Variants of a minibinder against a CPA2 family antiporter regulatory subunit

The target is the potassium/proton antiporter regulatory subunit, CPA2 family, from Actinomycetes.

Target sequence: MDVERTALPGIGLQHIMTTGRGRQIGVISHRTGRRDLVIYDKEDPDSCIATVALNPDEANAIAELLGTGRIIEHLAELHRQVEGLVTEQIPIAPGSPYDGRPLGDTRSRTRTGASIVAVVRDGQVIASPRPDFVFHAGDIIVVVGTGEGTAAVAQILSDG

Starting binder sequence: MSRRERLRRYRRAAFEAGRRALYTFFYWDNDGGGEPPPPGPIEPRILPLFEQLSLSFFNIYKRLHN

Co-folded model of the target and the binder:
Amino acid sequence: MDVERTALPGIGLQHIMTTGRGRQIGVISHRTGRRDLVIYDKEDPDSCIATVALNPDEANAIAELLGTGRIIEHLAELHRQVEGLVTEQIPIAPGSPYDGRPLGDTRSRTRTGASIVAVVRDGQVIASPRPDFVFHAGDIIVVVGTGEGTAAVAQILSDG
Amino acid sequence: MSRRERLRRYRRAAFEAGRRALYTFFYWDNDGGGEPPPPGPIEPRILPLFEQLSLSFFNIYKRLHN
């Protein structure tokens, strides 16, 4: 599927796609931020049968309505939450109560809201570690959460 | 392998690690069990977290392999 791009001098940029049933649909992105959704006549593609002007919020809303899948709907809910999230790197110190114990024993997500999303060991990044991943002193734990949540994970890994 | 090729490989590895980490955070409770969902596309609304993770992993890969 190809998207055709056309500059419209004095107006903006037009993107046109053709659907599987032969309908041409376009979006005109104006320099003002306005977006026009355009439907072209199937029998006369130089003619449009509908044009709908959308402000940026409306354009975002229609993009969500047209999107599919659980992830898209879930991410719309989580969008506001992203601004408070940080990524921290926390070493497993010698003497940690978790040296030699599995990741699941921390219960980090349940206790803090923060998640252990990767482990750095021996020059390797181990993404998405499973609950049975056994920590070793010298590991560096990559944690995602609020600042308070990631600090709490550091305390758990230090104290138990 | 040239420095440019190494950096390109690190960038690609960092994007994949960042995508997996993002999906772990939003869709998998890895202190409880179960299987992680396969990673999918990155939505624009969560791009700032993805960019933060990808940069972190890119810097990690550079540190580990220089």

All structures and binding changes described here are computed predictions, not measurements.

1. Once F57D is in the sequence, affinity is predicted to be far lower. F57, in the binder's second helix, rests on the target's strand residues A118, V125 and V142, whereas the aspartate variant cannot be placed reliably. A short, charged side chain probably suits this hydrophobic patch poorly. The starting design remains the parent sequence.

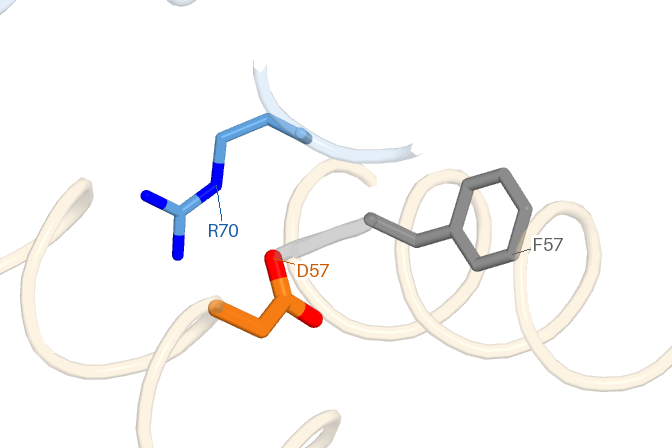
F57D is shown near target R70, with the old binder overlaid on the new pose, the old side chain gray, the new one orange and the target blue. In every panel, a dashed line is a polar contact in that particular model; a bond that most other predictions lack is treated as absent in the text.

2. Two mutations are made to the binder: G32E/S56T. The predicted outcome for binding is an improvement. In the second helix, S56 only grazes target T87 and Q89, while threonine settles against both, plausibly through its extra methyl group. In the loop, G32 has no steady partner and E32 brushes target P131. Neither mutation is tested alone, and both are carried forward.

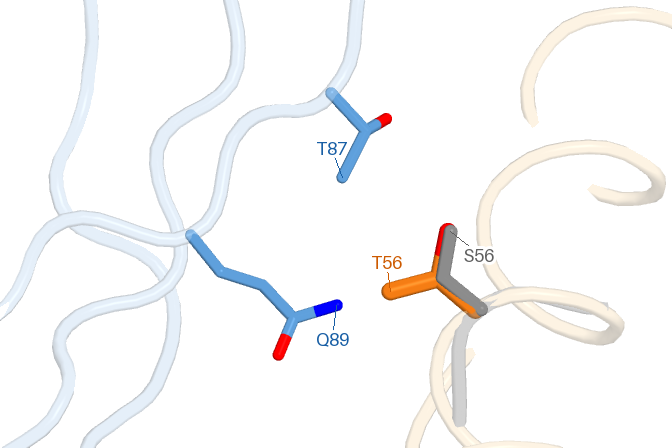
S56T is shown with target T87 and Q89.

3. P41I versus the parent sequence: weaker predicted binding. The loop proline makes no lasting target contact, and isoleucine only skims target A63 and E64, while binder P48 gains contact with target H79. These contacts do not explain the decline, though proline may help shape the loop. P41 stays.

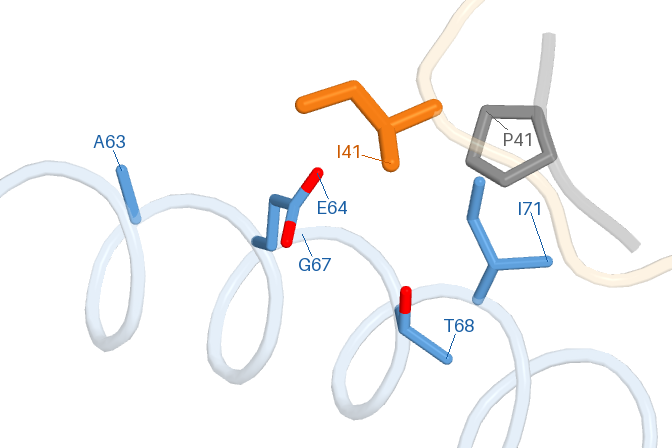
P41I is shown with target A63, E64, G67, T68 and I71.

4. With A17V in the sequence, affinity is expected to be higher. Alanine in the first helix scarcely reaches target V125, whereas valine packs against it, suggesting a better hydrophobic fit. Elsewhere, binder E43 gains contact with target L75, and binder R20 loses its backbone hydrogen bond to target S128. A17V joins the parent sequence.

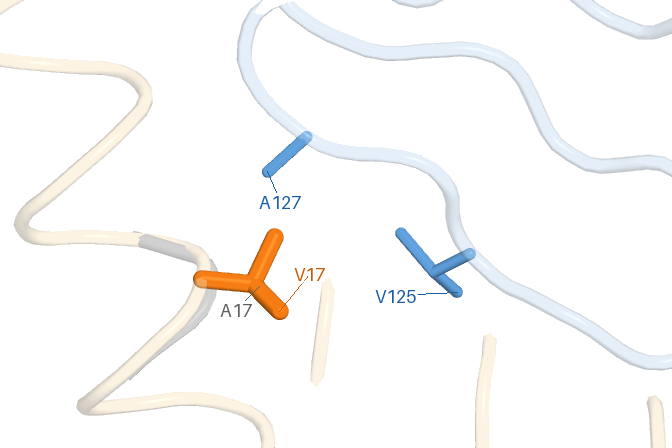
A17V is shown with target V125 and A127.

5. The binder receives F25Y, and the predicted outcome is essentially no change. Either ring, projecting from the first helix, lies against target L85, S115 and V144, and the backbone hydrogen bond to target R109 persists. The added hydroxyl appears tolerated but finds no partner. F25 is retained.

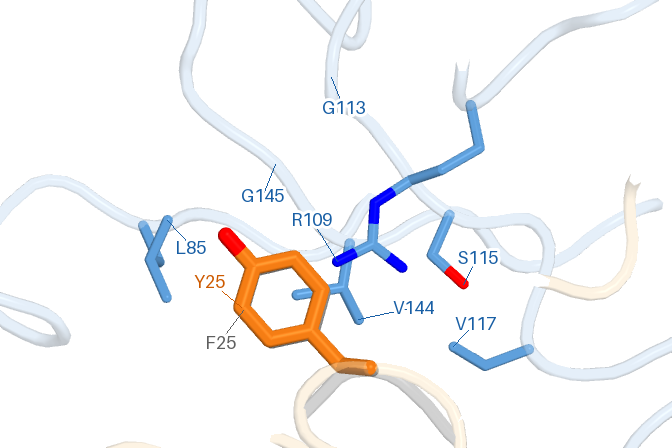
F25Y is shown among target residues including L85, R109, S115 and V144.

6. F25Q/I60Q versus the parent sequence: far weaker predicted binding. In the parent, F25 covers target L85, S115 and V144, and I60 in the second helix meets target Q89 and V120. The variant has no dependable bound arrangement. Polar amides probably replace these nonpolar side chains poorly, although the effect cannot be assigned to either position. Both mutations are dropped.

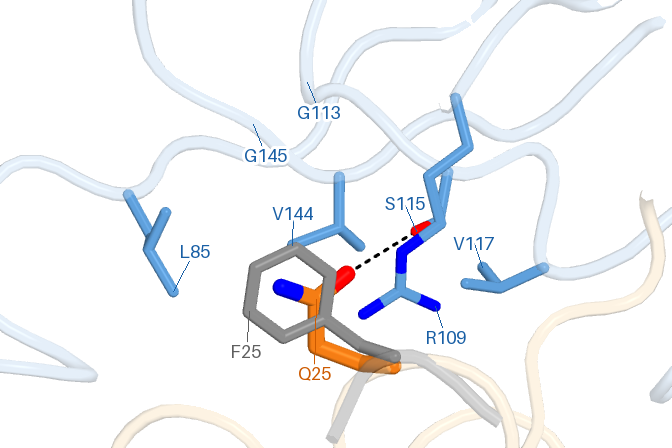
F25Q is shown among target residues including L85, S115, V117 and V144.

7. Once I46F is in place, modelled affinity is higher. Isoleucine in the second helix sits against target L78 and V82, which phenylalanine touches only lightly. However, binder R45 now packs against target L78, binder P48 meets target V82, and binder Q52 hydrogen-bonds to the target's L85 backbone. Binder F26 and E43 lose target L78 and L75, respectively. The benefit may come from this resettling rather than from the ring's own contacts. I46F is kept.

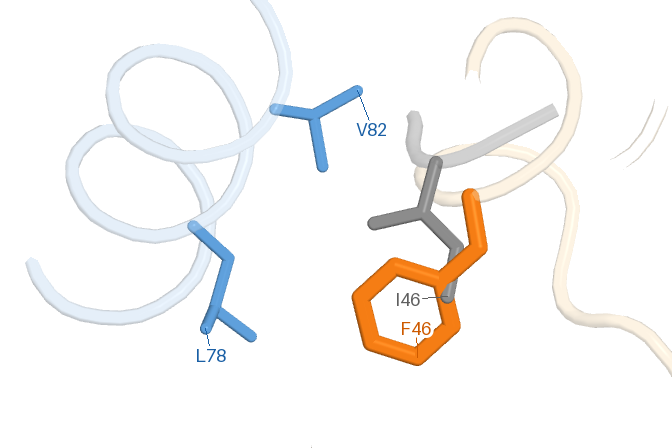
I46F is shown with target L78 and V82.

8. A mutation is made to the binder: R45E. Predicted binding is about the same. Both side chains lean from the second helix onto target L78, so this contact probably depends on their methylene groups more than on charge. R45 stays.

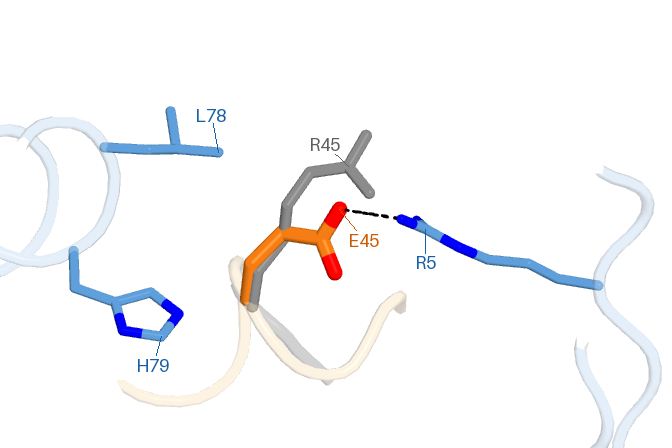
R45E is shown with target R5, L78 and H79.

9. H65R versus the parent sequence: roughly equivalent predicted binding. Histidine, at the end of the second helix, grazes target G123, and arginine has no persistent contact. There seems to be little to lose here, and the parent is unchanged.

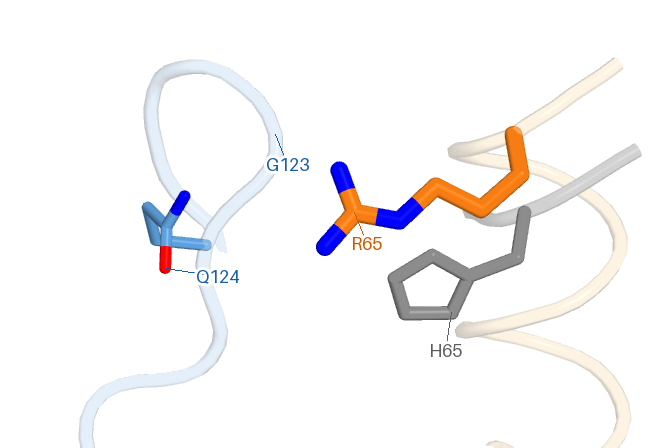
H65R is shown with target G123 and Q124.

10. With G34D in the sequence, affinity is expected to be about unchanged. A faint contact between the loop glycine and target R130 becomes a backbone hydrogen bond, but the aspartate forms no salt bridge. The new bond may merely replace one with water. G34 is retained.

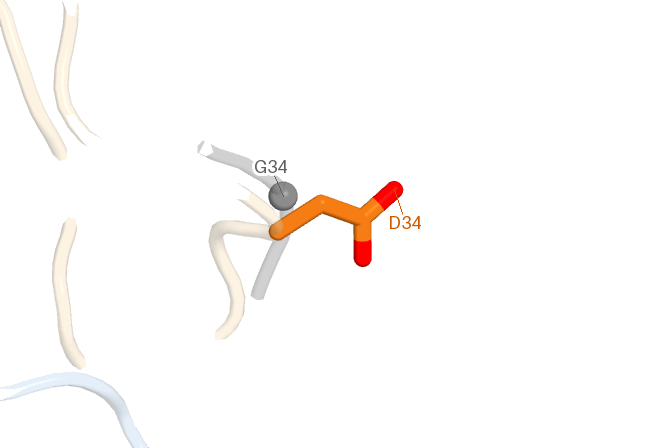
G34D is shown with no target residue close enough to draw.

11. Two mutations are made: R45Q/F57S. The predicted outcome is a steep decline in binding. Position 45 trades packing against target L78 for a slight touch on V82. S57 gives up the ring's contacts with target A118, V125 and V142, and binder F25 loses target S115. Since R45E is tolerated and F57D is not, losing the ring is the likelier cause, though this pair does not isolate it. Neither mutation is kept.

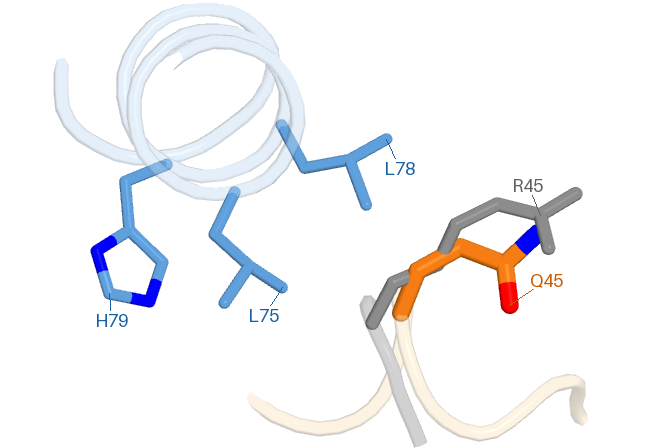
R45Q is shown with target L75, L78 and H79.

12. F26Y/R63E versus the parent sequence: comparable predicted binding. In the first helix, F26 brushes target V82, and tyrosine also skims L85. In the second, E63 lacks the arginine's hydrogen bond to target Q89, and binder R45 leaves target L78. These contacts appear dispensable, unless the two mutations offset each other. The parent stands.

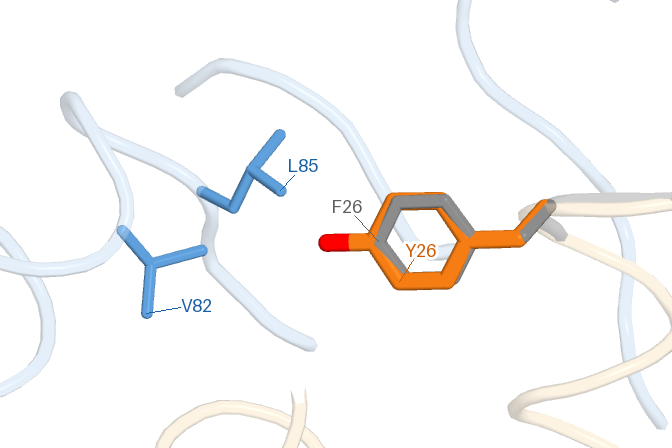
F26Y is shown with target V82 and L85.

13. Once A21F/P36Y is in the sequence, computed affinity is far lower. A21 in the first helix fits against target V117, while loop residue P36 lightly touches target S128 and R130. No trustworthy complex emerges for the variant. A ring at position 21 may crowd the target's strand, although removing the proline could also disturb the loop. Both mutations are discarded.

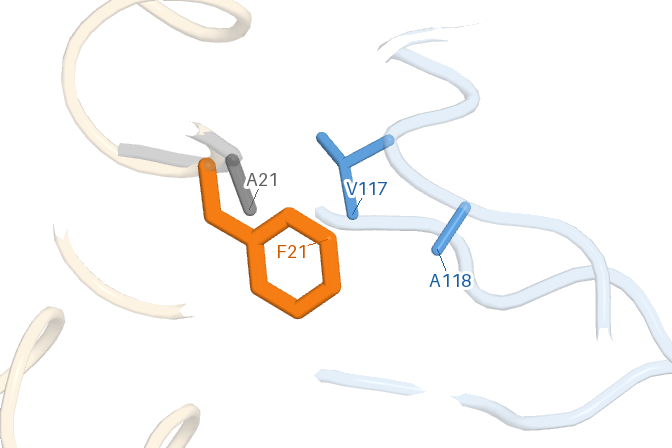
A21F is shown with target V117 and A118.

14. The binder receives L49V, and the predicted outcome is no appreciable change. Leucine in the second helix contacts target V82, L85 and V144, and the shorter valine keeps V82 and L85. That remaining hydrophobic contact apparently suffices. L49 stays in the parent sequence.

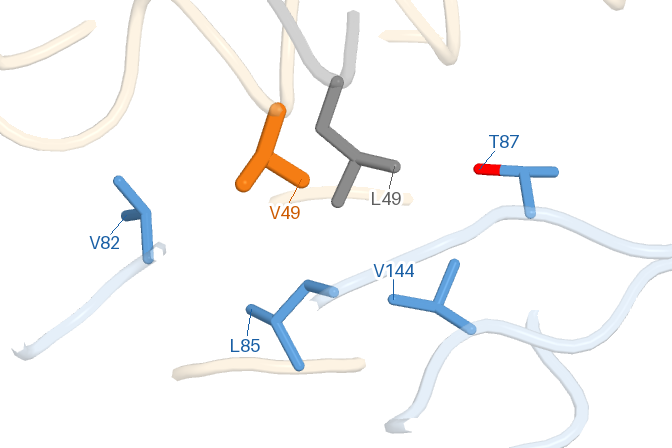
L49V is shown with target V82, L85, T87 and V144.

15. D31W/T56N versus the parent sequence: weaker predicted binding. Loop residue D31 lies against target R107 and R109, hydrogen-bonding to the backbone of S108, R109 and T110 and to the T110 side chain. Tryptophan keeps none of this, and binder N30 loses its bonds to the target backbone at I116 and P129. N56 still meets target T87 and adds a hydrogen bond to Q89, while binder D29 gains a salt bridge with target R109. Loss of the loop's network probably outweighs these gains, though T56N may contribute. Neither mutation is adopted.

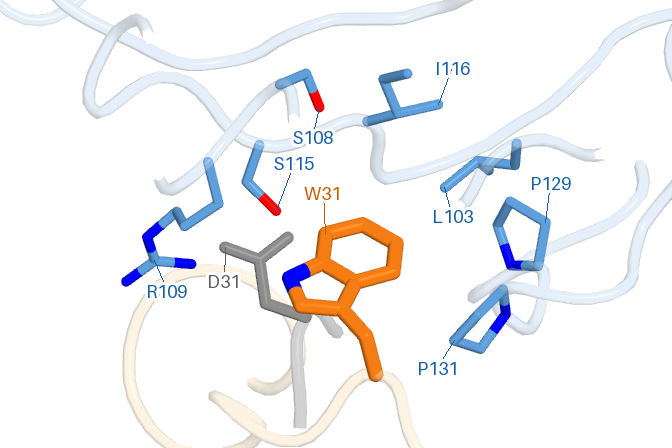
D31W is shown among target residues including S108, R109, I116 and P129.

16. With F26L/D29N in the sequence, affinity is predicted to be higher. Loop residue N29 keeps the aspartate's packing against target R109 and adds a hydrogen bond to T110. L26 loses the ring's marginal contact with target V82, and binder L49 leaves target L85. A neutral amide may sit better near the binder's acidic D31, but the two mutations' effects are not separated. Both are kept.

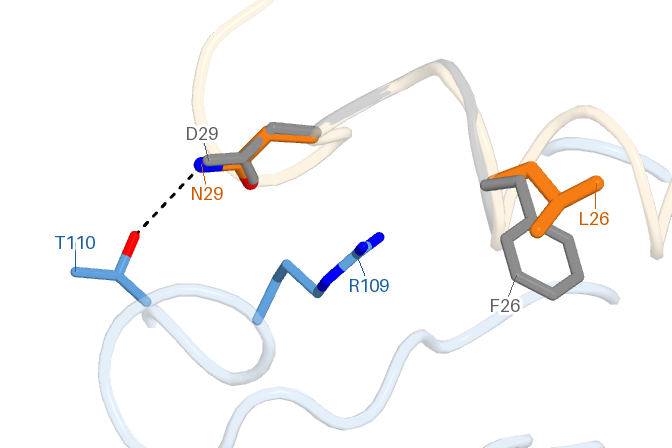
D29N and F26L are shown with target R109 and T110.

The best design overall carries A17V/F26L/D29N/G32E/I46F/S56T and is predicted to bind far better than the start.

Final binder sequence: MSRRERLRRYRRAAFEVGRRALYTFLYWNNDEGGEPPPPGPIEPRFLPLFEQLSLTFFNIYKRLHN

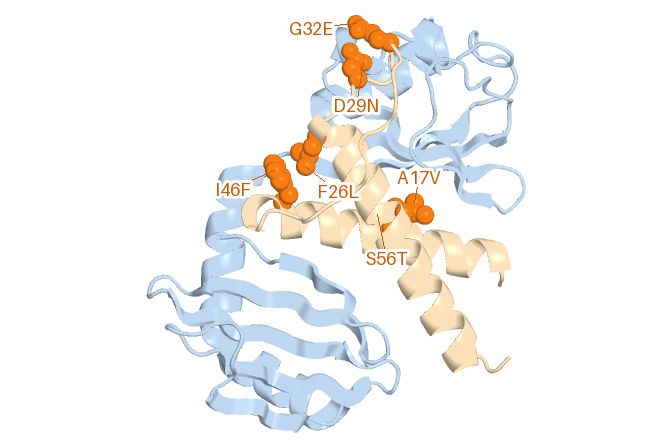
The final complex is shown with the target pale blue, the binder pale orange and side chains that differ from the start as orange spheres.

The predictions favor a binder that covers the target's hydrophobic strands with two helices. The first offers valine at 17 to target V125, a small alanine at 21 to V117, and an aromatic ring at 25 to L85, S115 and V144. The second places phenylalanine at 57 on target A118, V125 and V142, supported by threonine at 56 and nonpolar isoleucine at 60. Phenylalanine is preferred to isoleucine at 46, perhaps indirectly.

Between the helices, the favored designs use compact polar side chains, N29, N30 and D31, to hydrogen-bond with target S108 to T110, I116 and P129. Binder positions 34, 45, 49 and 65 tolerate the substitutions tried. The predictions argue most directly against a small polar or charged residue at 57. On the less certain evidence of paired mutations, they also disfavor bulk at 21 or 31 and glutamine at 25 or 60, and the single mutation at 41 favors keeping the loop's proline.